A phenylalanine on a loop of the target, a CHAP domain-containing protein, is touched by both chains of the starting antibody Fv. Structures and outcomes here are all computed predictions, not measurements.

Target: MFDDSIPDGNLNPKRNLLQFHNGSPTKPQVDDIIVLGWSKYGHVAIISKVTDNDIEIVQQNPGPTASSRATFPLIYKDGLWKIDSFRVLGYLRKR

Starting design: VH: QVHLVQSGSELKKPGASVKVSCKASGYTDGFYMIKWVRQAPGQGLEWMGWIRSFGGKPAYAQGFTGRFVFSLDTSVDTAFLEISSLKTEDTGIYYCATAGDYYYSLSSSTYRYVEVWGRGTLVTVSS VL: QSVLTQPPSASGTPGQSVNISCSGSSSIIGKNYVYWYQQLPGTAPKLLIYRNNKRASGVPDRFSGSKSDTSASLAISGLRSEDEADYYCATYDVFTEFMLFGGGTKLTVL

Numbering is sequential along each chain, not by an antibody scheme. Binder residues are marked heavy-chain or light-chain; unmarked ones, like that phenylalanine, F86, are the target's. The starting design is the current lead until something outranks it, and only then are edits carried forward.

## Trial 1

How should the variant with heavy-chain F54Y, Y102F, Y104G and S109N rank in predicted binding?

Result: Level with the current lead. In CDR-H2, the new tyrosine gives up packing against target G37 and L89. In CDR-H3, phenylalanine preserves the contacts with F86 and R87, glycine loses T65, and asparagine makes no lasting contact. New contacts in the shifted pose may compensate.

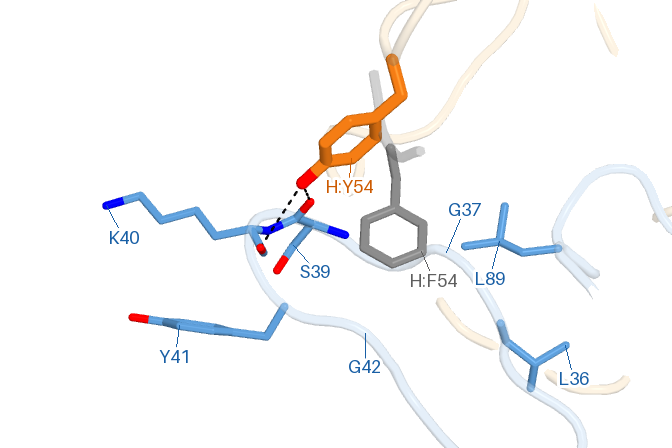
Heavy-chain F54Y, with the old side chain gray, the new one orange, and target residues including G37, K40 and L89 blue. Here and below, any dashes link polar atoms that lie close in one sampled model; the text follows the consensus of the predictions, so the two can differ.

## Trial 2

Do heavy-chain F31Q and F54L with light-chain D93H and E97I make a better predicted binder?

Result: No, a poorer one. The pose moves, both rings' packing around target G37 disappears, and CDR-L3 loses its salt bridges to K77 and K82. Either loss could contribute.

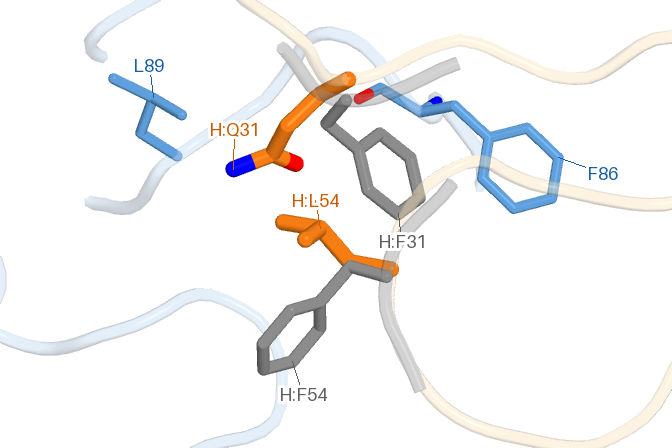
Heavy-chain F54L and F31Q near target F86 and L89, with the old binder overlaid on the new pose.

## Trial 3

Are heavy-chain D29E, G56N and S108H with light-chain V94T bad news for predicted binding?

Result: No, neither good nor bad. Glutamate retains the charge that pairs with target R87, and threonine keeps the backbone hydrogen bond to K82. Asparagine loses D4 and histidine loses S85 and F86, perhaps offset by heavy-chain Y32 settling against W38 and F86.

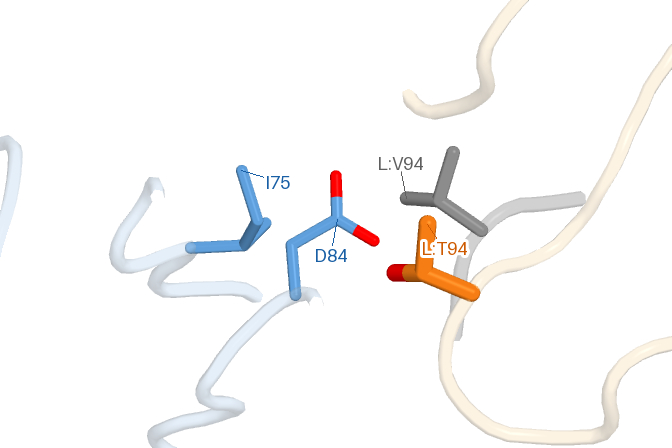
Light-chain V94T beside target I75 and D84.

## Trial 4

Is the heavy-chain F54M variant expected to bind more tightly than the current lead?

Result: No, predicted binding is essentially unchanged. Methionine rests against target K40 instead of G37 and L89. A long, flexible hydrophobic side chain seems an adequate substitute in this pose.

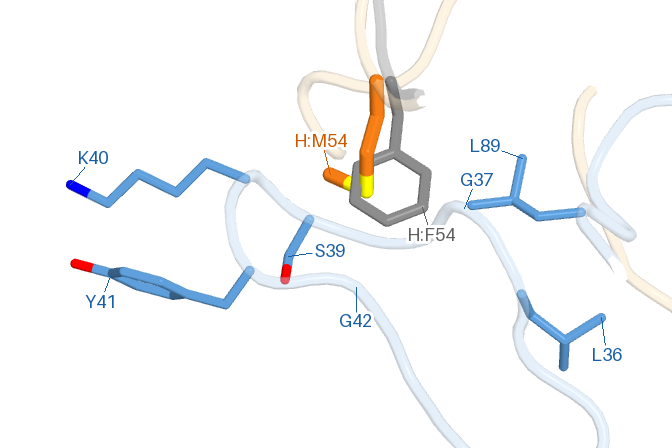
Heavy-chain F54M near target G37, K40 and L89.

## Trial 5

Where does heavy-chain Y102S rank in modelled binding?

Result: Alongside the current lead. This CDR-H3 position loses its packing on target F86 and its backbone hydrogen bond to R87, while heavy-chain L106 picks up A70. The tyrosine appears dispensable.

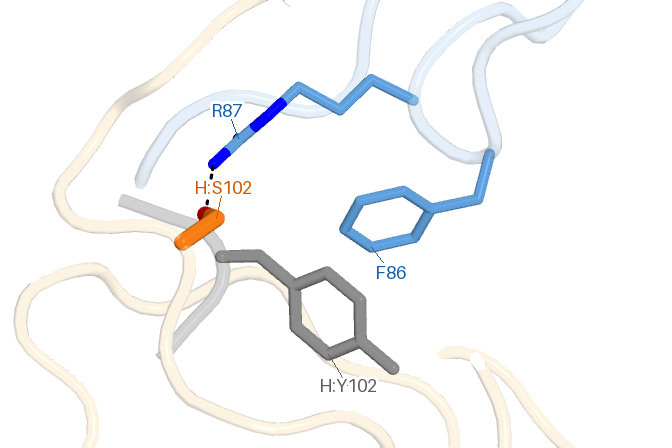
Heavy-chain Y102S beside target F86 and R87.

## Trial 6

Is the heavy-chain K57R version a better predicted binder?

Result: No, the two are on par. The CDR-H2 lysine only grazes target D4, whereas arginine packs against it and forms hydrogen bonds. These added contacts bring no evident benefit.

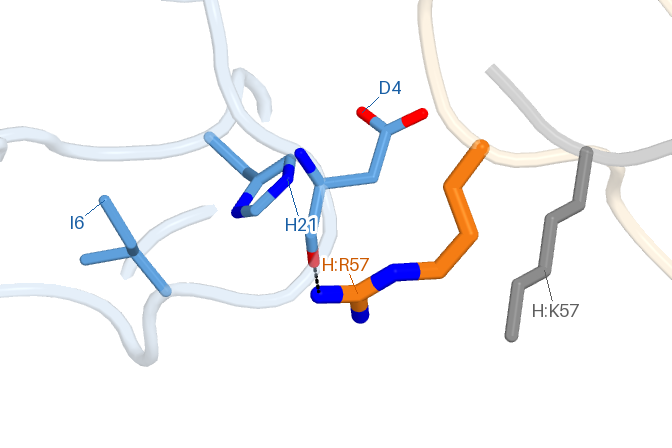
Heavy-chain K57R with target D4, I6 and H21.

## Trial 7

Do heavy-chain F31R, R52M, F54L and Y111I hurt computed binding?

Result: No, they neither hurt nor help. In CDR-H1, arginine trades aromatic packing for contact with target L89 and a hydrogen bond to the F86 backbone. That bond may replace the one lost with methionine in CDR-H2. In the shifted pose, leucine has no stable partner, while isoleucine reaches A70.

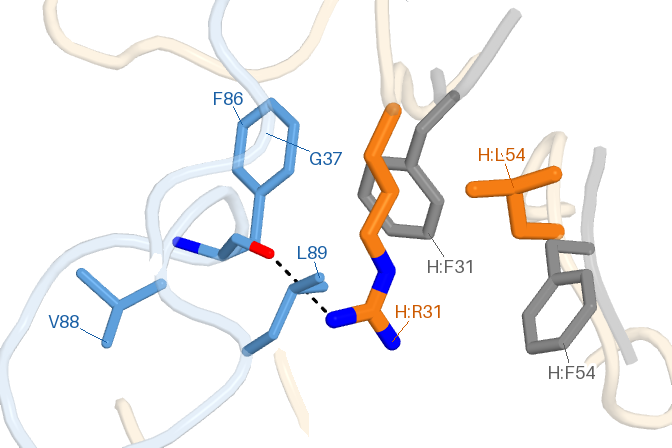
Heavy-chain F31R and F54L near target G37, F86 and L89, with the old binder overlaid on the new pose.

## Trial 8

Does heavy-chain G56R tighten predicted binding?

Result: No, it stays about the same. Glycine's backbone hydrogen bond to target D4 goes, and arginine merely brushes N22. The pose adjusts so that heavy-chain D101 bonds to S85 and F86, possibly balancing the loss.

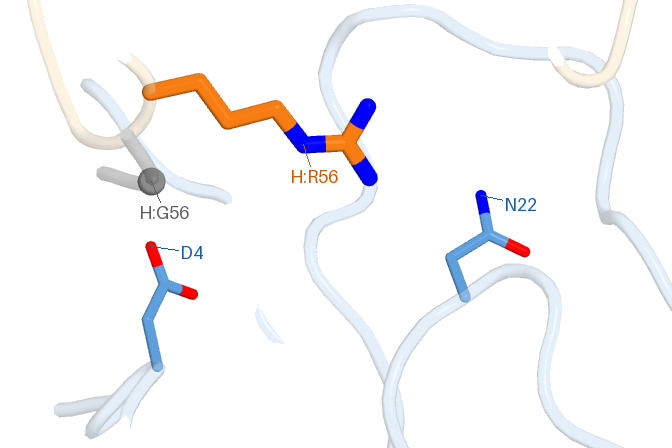
Heavy-chain G56R with target D4 and N22.

## Trial 9

How does heavy-chain S108P compare with the current lead in predicted binding?

Result: They rank together. The CDR-H3 serine lies against target S85 and F86 and hydrogen-bonds to the latter's backbone. Proline cannot donate that bond, but packs against P73 and D84, apparently an even exchange.

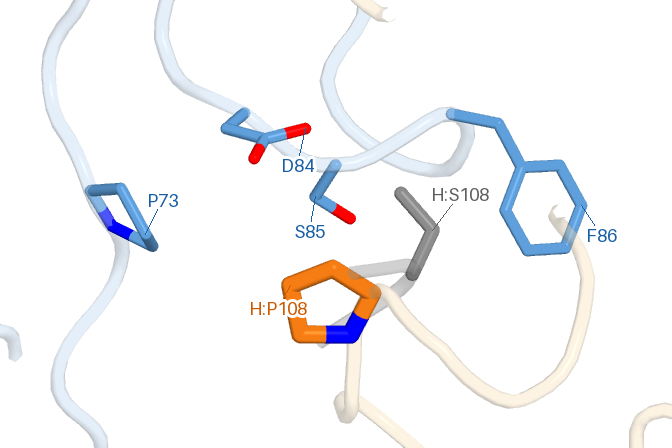
Heavy-chain S108P among target P73, D84, S85 and F86.

## Trial 10

Do heavy-chain F31Y, G55D and S109R with light-chain E97P give a better predicted binder?

Result: No, a far poorer one. The original phenylalanine packs against target G37, F86 and R87, and the glutamate pairs with K82; the other two positions have no lasting contact. Proline removes that charge and might distort CDR-L3, but the variant has no reliable pose to confirm a cause.

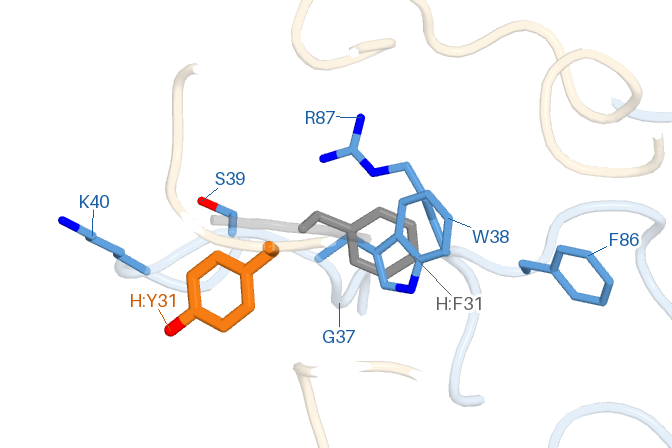
Heavy-chain F31Y with target residues including G37, F86 and R87.

## Trial 11

Is heavy-chain S108R with light-chain Y92F, F95Y and E97Q bad news for modelled binding?

Result: Yes, it is. The original residues contact target F86 or the patch around K77, L80 and K82. Neutral glutamine cannot keep the K82 salt bridge, a plausible cost, but the new pose is too uncertain to assign blame.

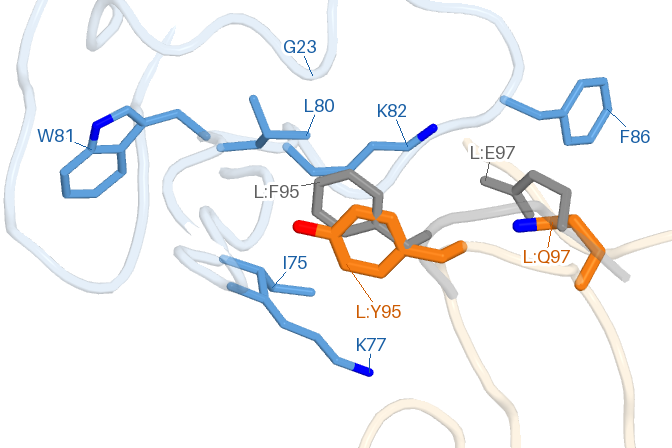
Light-chain F95Y and E97Q with target residues including K77, K82 and F86.

## Trial 12

Is the light-chain D93T variant predicted to hold the target more tightly?

Result: No, about equally. Threonine gives up the CDR-L3 salt bridge to target K77, while the shifted heavy chain gains contacts with S39, K40 and D4. That bridge alone seems expendable.

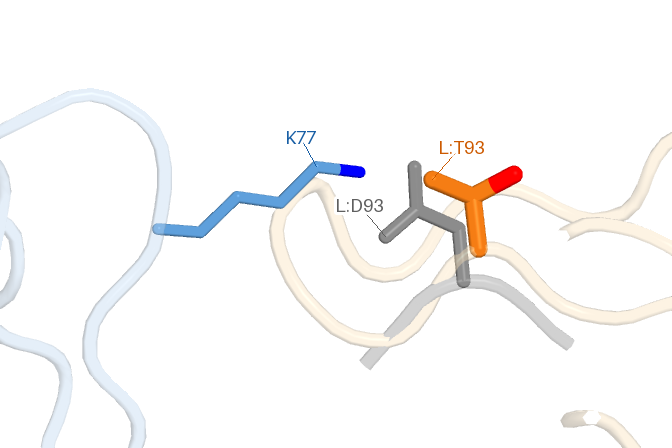
Light-chain D93T beside target K77.

## Trial 13

Where should light-chain V94Q rank in computed binding?

Result: Level with the current lead. Like valine, glutamine packs against target I75 and makes a backbone hydrogen bond to K82. A bond made by the main chain can plausibly survive different side chains, as it also does with threonine.

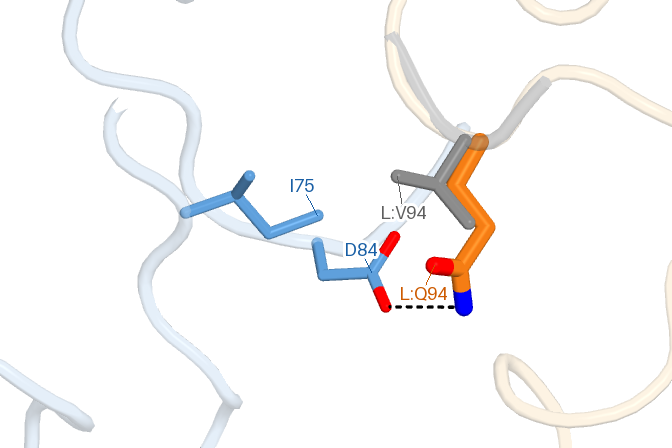
Light-chain V94Q near target I75 and D84.

## Trial 14

Is the heavy-chain G30N version a better predicted binder?

Result: Yes, and it becomes the current lead. The CDR-H1 glycine hardly reaches target S39, whereas asparagine has a side chain to lay against K40. The pose shifts, and heavy-chain R52 loses its hydrogen bond to F86. The gain may come from the new packing, the repositioning, or both.

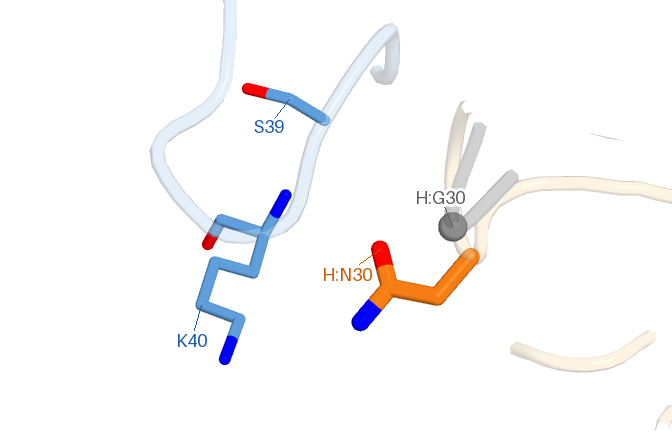
Heavy-chain G30N beside target S39 and K40.

## Trial 15

Are heavy-chain Y102D, Y103W, Y104F and S105V bad news for predicted binding?

Result: No, good news, and all four join heavy-chain G30N in the current lead. After the previous shift, this CDR-H3 stretch only skims target W38. Now the pose moves again: aspartate meets F72, tryptophan lies against W38 and R87, phenylalanine meets S67, and valine covers A70. Tryptophan's broad ring suits both an aromatic neighbor and arginine's flat charged group, though no edit can be credited alone.

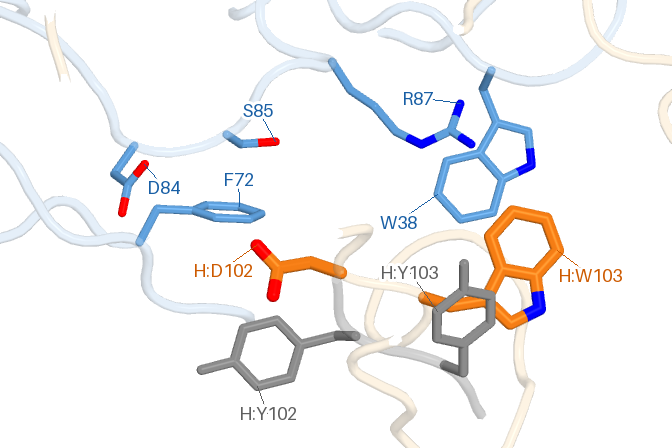
Heavy-chain Y103W and Y102D near target W38, F72 and R87.

## Trial 16

Is the heavy-chain F54A variant expected to bind more tightly than the current lead?

Result: No, predicted binding is far weaker, so phenylalanine stays. Its ring now packs against target F86 and L89, while alanine scarcely reaches L89; contacts with S39, G37 and F72 also disappear. Hydrophobic bulk probably matters here. The substitutes tolerated earlier are all larger than alanine, though they sit in a different background.

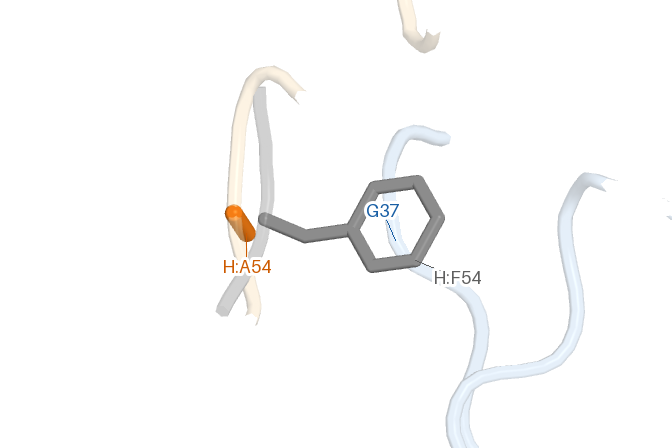
Heavy-chain F54A near target G37, with the old binder overlaid on the new pose.

## What does this target want?

The best design carries heavy-chain G30N, Y102D, Y103W, Y104F and S105V. Its predicted binding is far better than the starting design's, and its interface is confidently modelled.

Final design: VH: QVHLVQSGSELKKPGASVKVSCKASGYTDNFYMIKWVRQAPGQGLEWMGWIRSFGGKPAYAQGFTGRFVFSLDTSVDTAFLEISSLKTEDTGIYYCATAGDDWFVLSSSTYRYVEVWGRGTLVTVSS VL: QSVLTQPPSASGTPGQSVNISCSGSSSIIGKNYVYWYQQLPGTAPKLLIYRNNKRASGVPDRFSGSKSDTSASLAISGLRSEDEADYYCATYDVFTEFMLFGGGTKLTVL

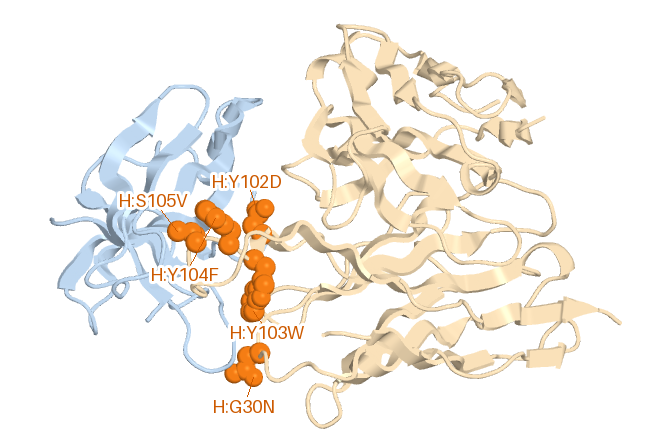
The whole final complex, with the target pale blue, the binder pale orange and side chains that differ from the start as orange spheres.

The predictions favor a bulky hydrophobic side chain at heavy-chain 54 over target F86 and L89, and asparagine over glycine at heavy-chain 30. In CDR-H3, they favor heavy-chain D102, W103, F104 and V105 as a set, covering F72, W38, R87, S67 and A70 with mostly aromatic and nonpolar side chains.

Complementary charges surround this packing in the final model: heavy-chain D29 and D101 pair with target R87, light-chain R51 with target D84, and light-chain D93 with target K77, although that last pair is dispensable in the starting design. Light-chain V94 and F95 add nonpolar contact around target I75 and K82.

The clearest thing to avoid is shrinking heavy-chain F54 to alanine. Replacing light-chain E97 also calls for caution: every variant that does so ranks lower, though it is never edited alone and has no steady contact in the final model. Adding arginine at heavy-chain 56 or 57 brings no predicted gain.